# Design review: a helical minibinder for a Pedobacter DUF3575 protein

The starting design is a 67-residue minibinder, two helices joined by a loop, set against a DUF3575 domain-containing protein from Pedobacter.

Target sequence: MNKKTLLKTLLLFGYAASAQEPAGLIVKTNLLNLVAKRPGISIEKTFSNLYGLEIAYTFGEFKNISYRDYYHYDGFLFRAKKYIVPIRKREANAFYGVYFGNLNKTLISHRSYDETGIFSIGRDRDFTASSLRYGGTFGVSFIPKNHFLIEGLTGVGYGNYYNVRNNLKAKLPAGYFDLQLWLSIGYSF

Starting design: DKRDIEIIISMLKFMISAASIYISILEKALKDAPDSDFGGYDLEVQISILKAMKKMLEEILKAVESQ

This is the structural model for those sequences.
Amino acid sequence: MNKKTLLKTLLLFGYAASAQEPAGLIVKTNLLNLVAKRPGISIEKTFSNLYGLEIAYTFGEFKNISYRDYYHYDGFLFRAKKYIVPIRKREANAFYGVYFGNLNKTLISHRSYDETGIFSIGRDRDFTASSLRYGGTFGVSFIPKNHFLIEGLTGVGYGNYYNVRNNLKAKLPAGYFDLQLWLSIGYSF
Amino acid sequence: DKRDIEIIISMLKFMISAASIYISILEKALKDAPDSDFGGYDLEVQISILKAMKKMLEEILKAVESQ
Repeated sequence: MNKKTLLKTLLLFGYAASAQEPAGLIVKTNLLNLVAKRPGISIEKTFSNLYGLEIAYTFGEFKNISYRDYYHYDGFLFRAKKYIVPIRKREANAFYGVYFGNLNKTLISHRSYDETGIFSIGRDRDFTASSLRYGGTFGVSFIPKNHFLIEGLTGVGYGNYYNVRNNLKAKLPAGYFDLQLWLSIGYSF
Repeated sequence: DKRDIEIIISMLKFMISAASIYISILEKALKDAPDSDFGGYDLEVQISILKAMKKMLEEILKAVESQ
């Protein structure tokens, strides 16, 4: 192999390696919603460093023995993201996007009265329902020197109830305001 | 590294601001539309959760700022 051929081969290899896209797969877990006992895990695939498609799964169950309250949630969420500038390591990578998903919930809650029995807080609820969630999202991701990823995400939208089983006379609203606040850590392959 | 820490501080401040806005929205909703919920909890519980999240974010920010 002469030196010209070796140099051309090395340049083509270097070009192909430098054309390699940054990490195209990200696995994340939601740390902030552990406060609500609603852990989440998600997987994101990025395309051309500008677009991301994410599927997230969240689940949770909470029992409050003192008030006999019960909360159960499970669901999938899809996000389509556009990064404002191509994703780069060691930089704040802002994005916006839309989300769509389904959230199943069971909610049992009780109105609590004070010691006099005259004043109360809370609501009497006893229902099981599914909901279609949808809205917009905005956030920032950051990939430090290593493969470690940190992501802060907000979302605002609405959930429409369907398949409702309401065990109380009080009418259930047609839906709910959906507010998302995620602080996630992850691994960027 | 100093630049990485500055980015993290900015991200935490963004999240704290978002939490504050959400709390304000839900406190108004509690007055105006008390049957609304957020993320599978009633409004009173959800406001308490958001306040706990905000406090956790503020503690993390303080720790990061102290080096």

Helix 1 lies across the target's strands, from F142 to L179, with its N-terminal end beside target R90. The binder's loop meets target K105, R123 and R125, and helix 2 reaches the target's helical L32 and V35.

All structures and outcomes here are computed predictions about the interface, not measurements. Substitutions always name binder residues, and a candidate is carried forward only if it improves on the best design so far.

## 1. F14Q and D35N

F14 rests against target F138 and T154, while D35 forms a salt bridge with target R123 and a backbone hydrogen bond to R125. With these substitutions, predicted affinity holds steady. Q14 makes no lasting contact, and N35 has only a backbone hydrogen bond to R123. Neither the ring nor the charge appears essential.

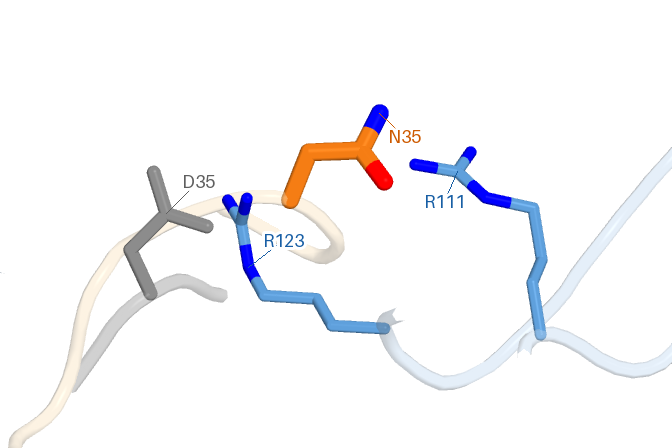
D35N near target R111 and R123, with the old binder overlaid on the new pose; in close-ups the old side chain is gray, the new one orange and the target blue. Throughout, dashed lines are the polar contacts of just the one model drawn; the text goes by what most predictions agree on, which may be fewer bonds.

## 2. R3Q and V45L

R3 hydrogen-bonds to the backbone of target R90, and V45 grazes target Y71. The pair makes the modelled interaction neither stronger nor weaker. Q3 only brushes R90 and L45 only brushes target L107, which suggests that the lost hydrogen bond contributes little.

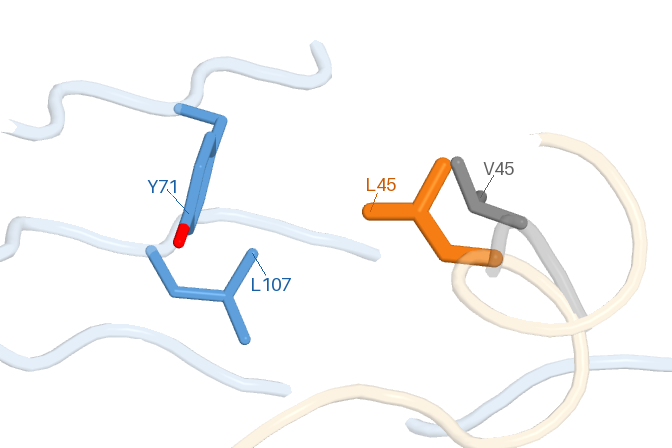
V45L with target Y71 and L107.

## 3. M15A and Y41F

M15 sits against target G152, L181, W182 and L183. Y41 touches target R38, Y71 and Y73 and hydrogen-bonds to the backbone of target A36. Computationally, this candidate binds less well than the starting design. The binder repositions, with F41 moving toward target L107, R125 and F127, and A15 scarcely reaching L181. Alanine probably leaves a hydrophobic gap, though the lost tyrosine hydroxyl may also matter.

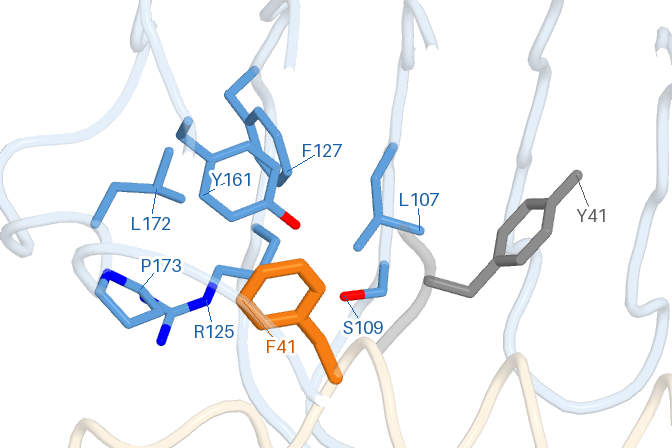
Y41F with target L107, R125, F127 and nearby residues, the old binder overlaid on the new pose.

## 4. S36G and Y41E

S36 lightly touches target R125, and Y41 has its contacts around target R38 and Y71. With both substitutions in place, the binder is predicted to outperform the starting design, and it becomes the best design so far. G36 makes a backbone hydrogen bond to target R123, and E41 lies against target L107. Glycine may let the loop settle, and glutamate may suit this basic neighborhood, but their effects cannot be separated.

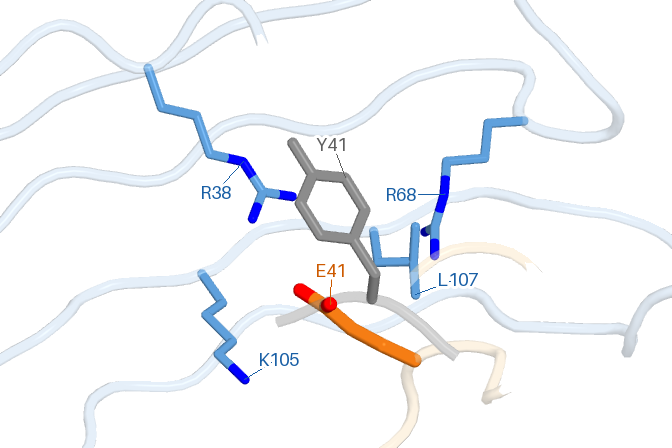
Y41E with target R38, R68, K105 and L107, the old binder overlaid on the new pose.

## 5. M15I and Y22F

M15 covers target G152, L153 and L181 through L183. Y22 contacts target V156, L179 and L181 and hydrogen-bonds to the backbone of G155 and Q180. Expected affinity falls with this pair. I15 no longer reaches W182 or L183, and F22 keeps the hydrophobic contacts without the hydrogen bonds. Either the shorter reach or the missing hydroxyl could be responsible.

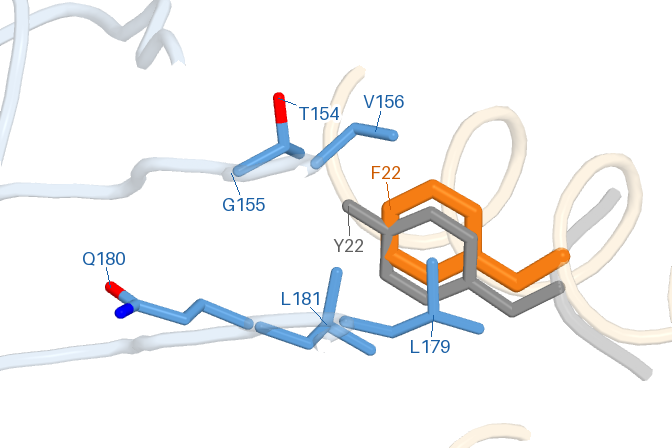
Y22F with target T154 through V156 and L179 through L181.

## 6. I7K and I8A

I7 touches target E91, A92 and F142, and I8 touches F142 and I150. Relative to the best design so far, the predicted interaction becomes far weaker. K7 stays against F142 and hydrogen-bonds to the backbone of target R90, replacing the bond from binder R3, while A8 hardly meets F142. Removing both isoleucines likely strips the hydrophobic cover from this patch.

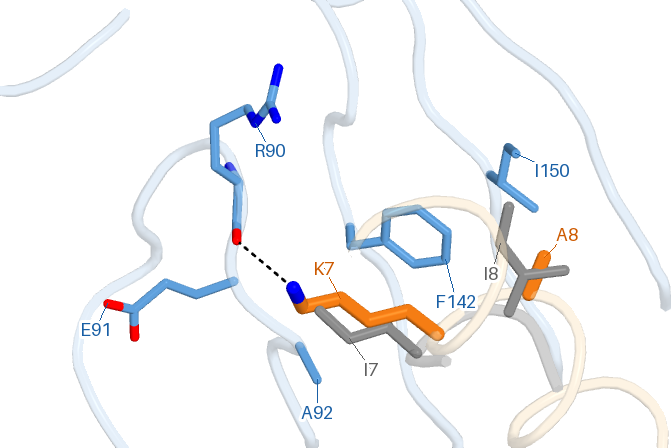
I7K and I8A with target R90, E91, A92, F142 and I150.

## 7. G40N and M56V

G40 makes a backbone hydrogen bond to target R125, and M56 leans on target V35. Computationally, the candidate binds comparably to the best design so far. The binder sits differently: N40 has no persistent contact, V56 meets target L32, and binder F38 picks up target L107 and R125. Gains and losses may cancel.

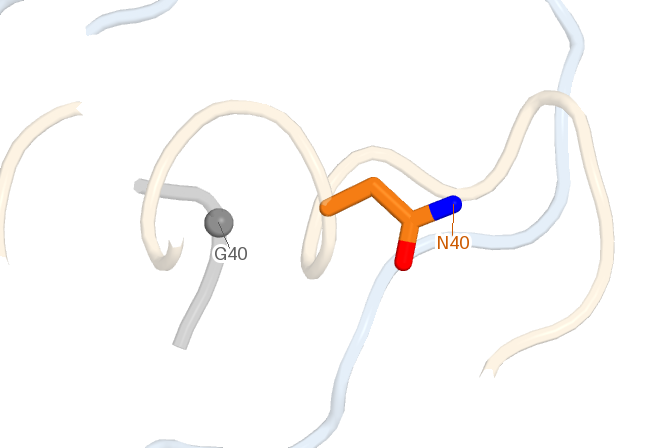
G40N, with the old binder overlaid on the new pose and no target residue close enough to draw.

## 8. I7V and L26F

I7 contacts target E91, A92 and F142, and L26 contacts target L179. So modified, the binder underperforms the best design so far in the prediction. V7 loses E91, binder R3 loses its hydrogen bond, and F26 still touches only L179. The ring adds bulk without a new partner, though the smaller valine could share the cost.

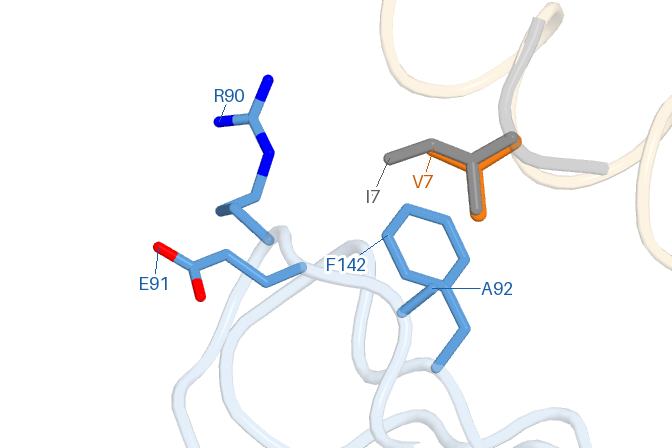
I7V with target R90, E91, A92 and F142.

## 9. L30D and D35E

L30 has no regular contact with the target, and D35 now just skims target R123. These substitutions lower the predicted affinity. D30 gains a salt bridge with R123, while E35 only grazes R123 and R125. The contacts do not explain the decline; one possibility is that aspartate, a poor helix former, unsettles helix 1.

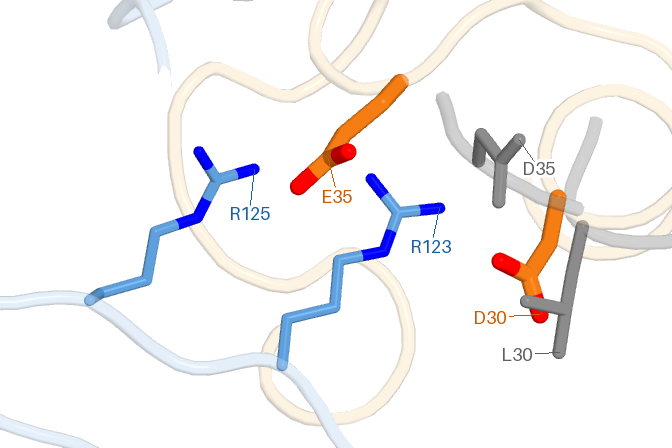
D35E and L30D with target R123 and R125.

## 10. D37S and L50F

D37 forms a salt bridge with target R125 and touches P173, while L50 makes no consistent target contact. The pair strengthens the modelled interaction, and this candidate becomes the best design so far. The binder resettles, S37 is left brushing R125, and F50 reaches target L179 and L181. Binder I7 also leaves target E91 and A92. The ring's new hydrophobic packing is a plausible source of the gain, although neither substitution is tested alone.

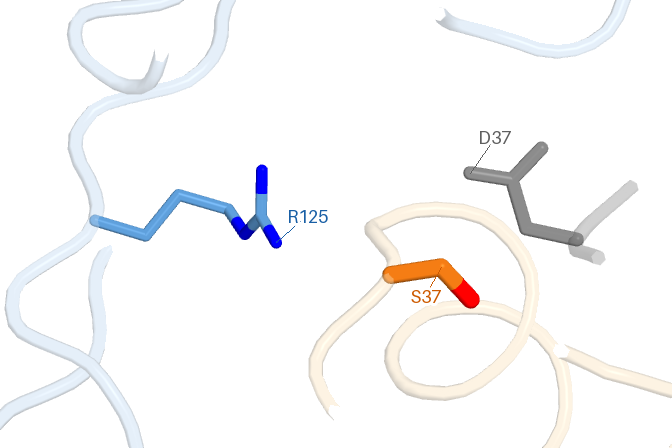
D37S with target R125, the old binder overlaid on the new pose.

## 11. G39L and E44S

G39 grazes target P173. E44 has a salt bridge with target R68 and a backbone hydrogen bond to S66. Computed binding is comparable to that of the best design so far. L39 finds no stable partner and S44 retains only slight contact with S66, so the salt bridge seems dispensable.

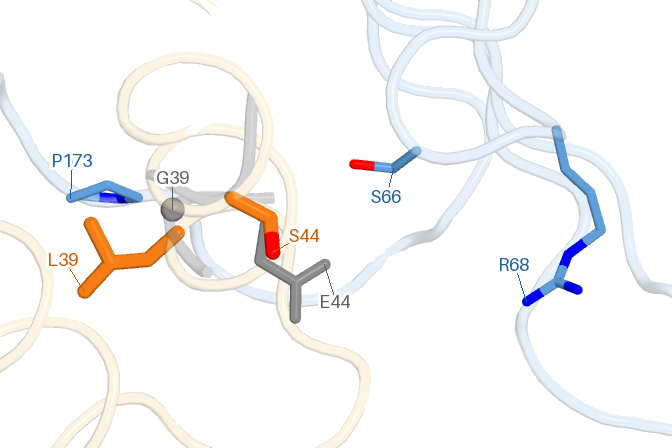
E44S and G39L with target S66, R68 and P173.

## 12. Y22H and V45I

Y22 hydrogen-bonds to the backbone of target G155 and Q180 amid V156, L179 and L181, and V45 touches target I65 and Y71. With these substitutions in place, the binder is predicted to match the best design so far. H22 keeps L179, L181 and the Q180 bond and adds a hydrogen bond to target T154. I45 extends to target R68 and L107. Histidine may substitute adequately because it combines a ring with hydrogen bonding.

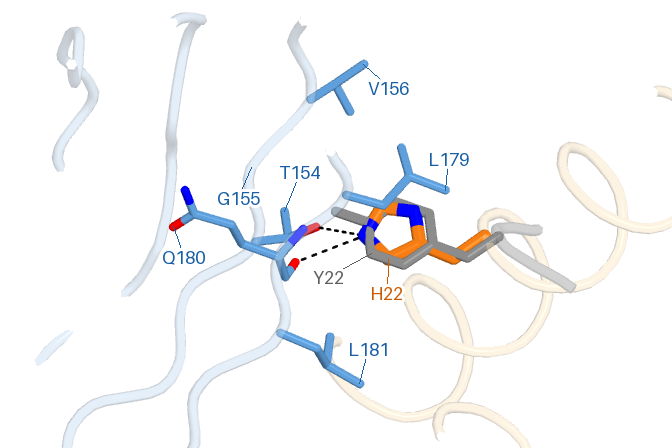
Y22H with target T154 through V156 and L179 through L181.

## 13. L26F and L57F

L26 rests on target L179, and L57 on target L32 and L183. With phenylalanine at both positions, expected affinity drops. F26 again finds no additional partner. F57 adds target L181, but binder D42 loses its hydrogen bond to target Y161 and binder I49 leaves target Y71. The larger rings may disturb the seating of helix 2.

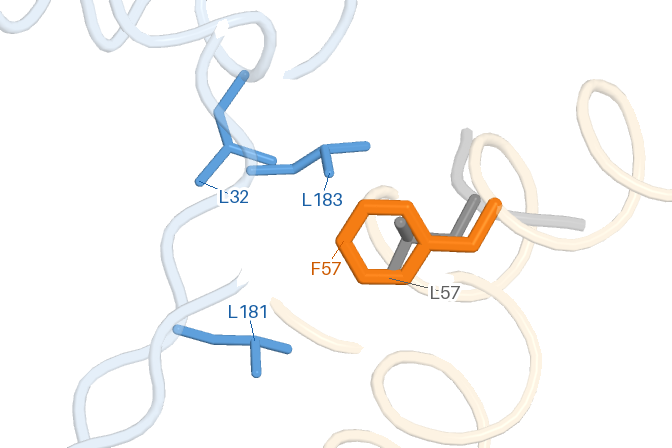
L57F with target L32, L181 and L183.

## 14. F50M and L57F

F50 lies against target L179 and L181, and L57 against target L32 and L183. Relative to the best design so far, the predicted interaction is weaker. M50 keeps only L181, and F57 trades L32 for L181. Reduced cover of L179 and a poorly fitting ring at 57 are both plausible causes.

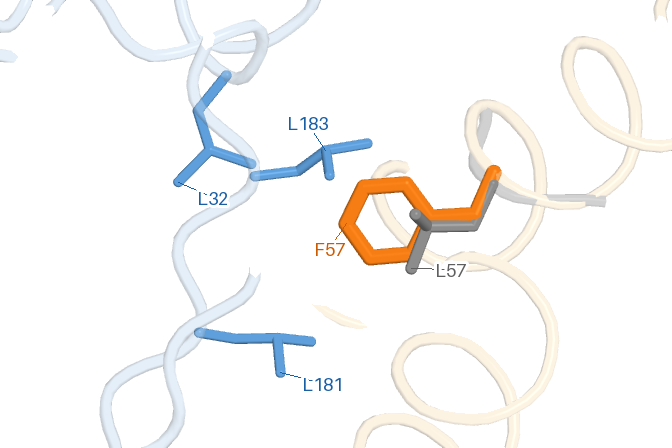
L57F with target L32, L181 and L183.

## 15. R3V and I7T

R3 hydrogen-bonds to the backbone of target R90, and I7 now touches only target F142. Computationally, this candidate binds about as well as the best design so far. V3 makes no sustained contact, and T7 keeps F142. Position 7 appears to accept a smaller, more polar residue in this pose, with binder I8 still present.

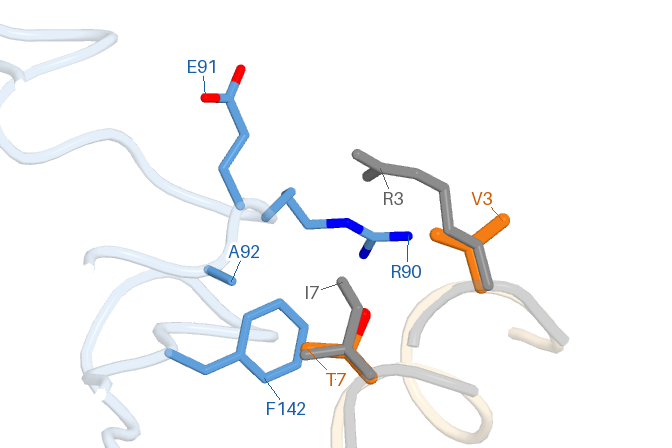
I7T and R3V with target R90, E91, A92 and F142.

## 16. M15I and L57F

M15 spans target G152, L181, W182 and L183, and L57 bridges target L32 and L183. Carrying this pair, the binder is predicted to fall short of the best design so far. I15 again loses W182 and L183, and F57 again exchanges L32 for L181. Branched isoleucine probably cannot reproduce methionine's reach, but the ring at 57 may contribute too.

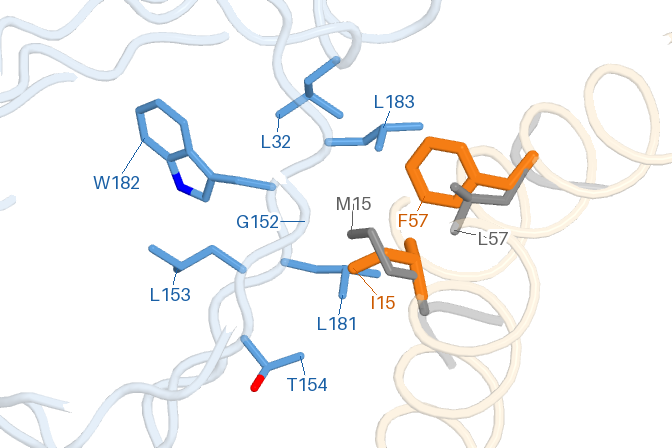
M15I and L57F with target L32, G152 through T154 and L181 through L183.

## The final design and what the target wants

The best design overall is candidate 10, which carries S36G, D37S, Y41E and L50F. Its interface is modelled with confidence, and it is predicted to bind better than the starting design.

Final design: DKRDIEIIISMLKFMISAASIYISILEKALKDAPDGSFGGEDLEVQISIFKAMKKMLEEILKAVESQ

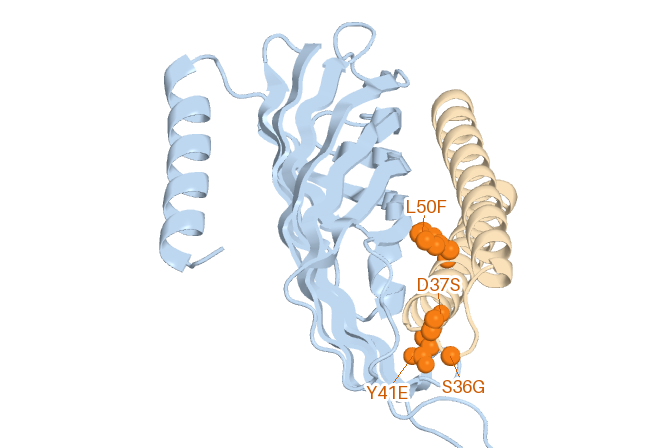
The final complex, with the target pale blue, the binder pale orange and the side chains that differ from the start as orange spheres.

The predictions favor well-fitted hydrophobic cover of the target's strands. On the binder, that means isoleucine at 8 against target F142 and I150, long, flexible methionine at 15 over G152 and L181 through L183, and phenylalanine at 50 against L179 and L181. Position 22 suits a ring that can hydrogen-bond, either tyrosine or histidine. Leucine is favored at 26 and 57, since every candidate with phenylalanine at either is predicted to bind less well. All these preferences are inferred from paired substitutions.

Near the target's basic residues, the predictions favor small loop residues at binder 36 and 37 with glutamate at 41. In the final model, binder E41 pairs with target R125, and binder D42 with target K105. A salt bridge alone does not ensure a gain, and binder positions 3, 14 and 44 tolerate losing their contacts. The changes to avoid are shortening M15, enlarging L26 or L57, adding L30D with D35E, and above all replacing I7 and I8 together with lysine and alanine.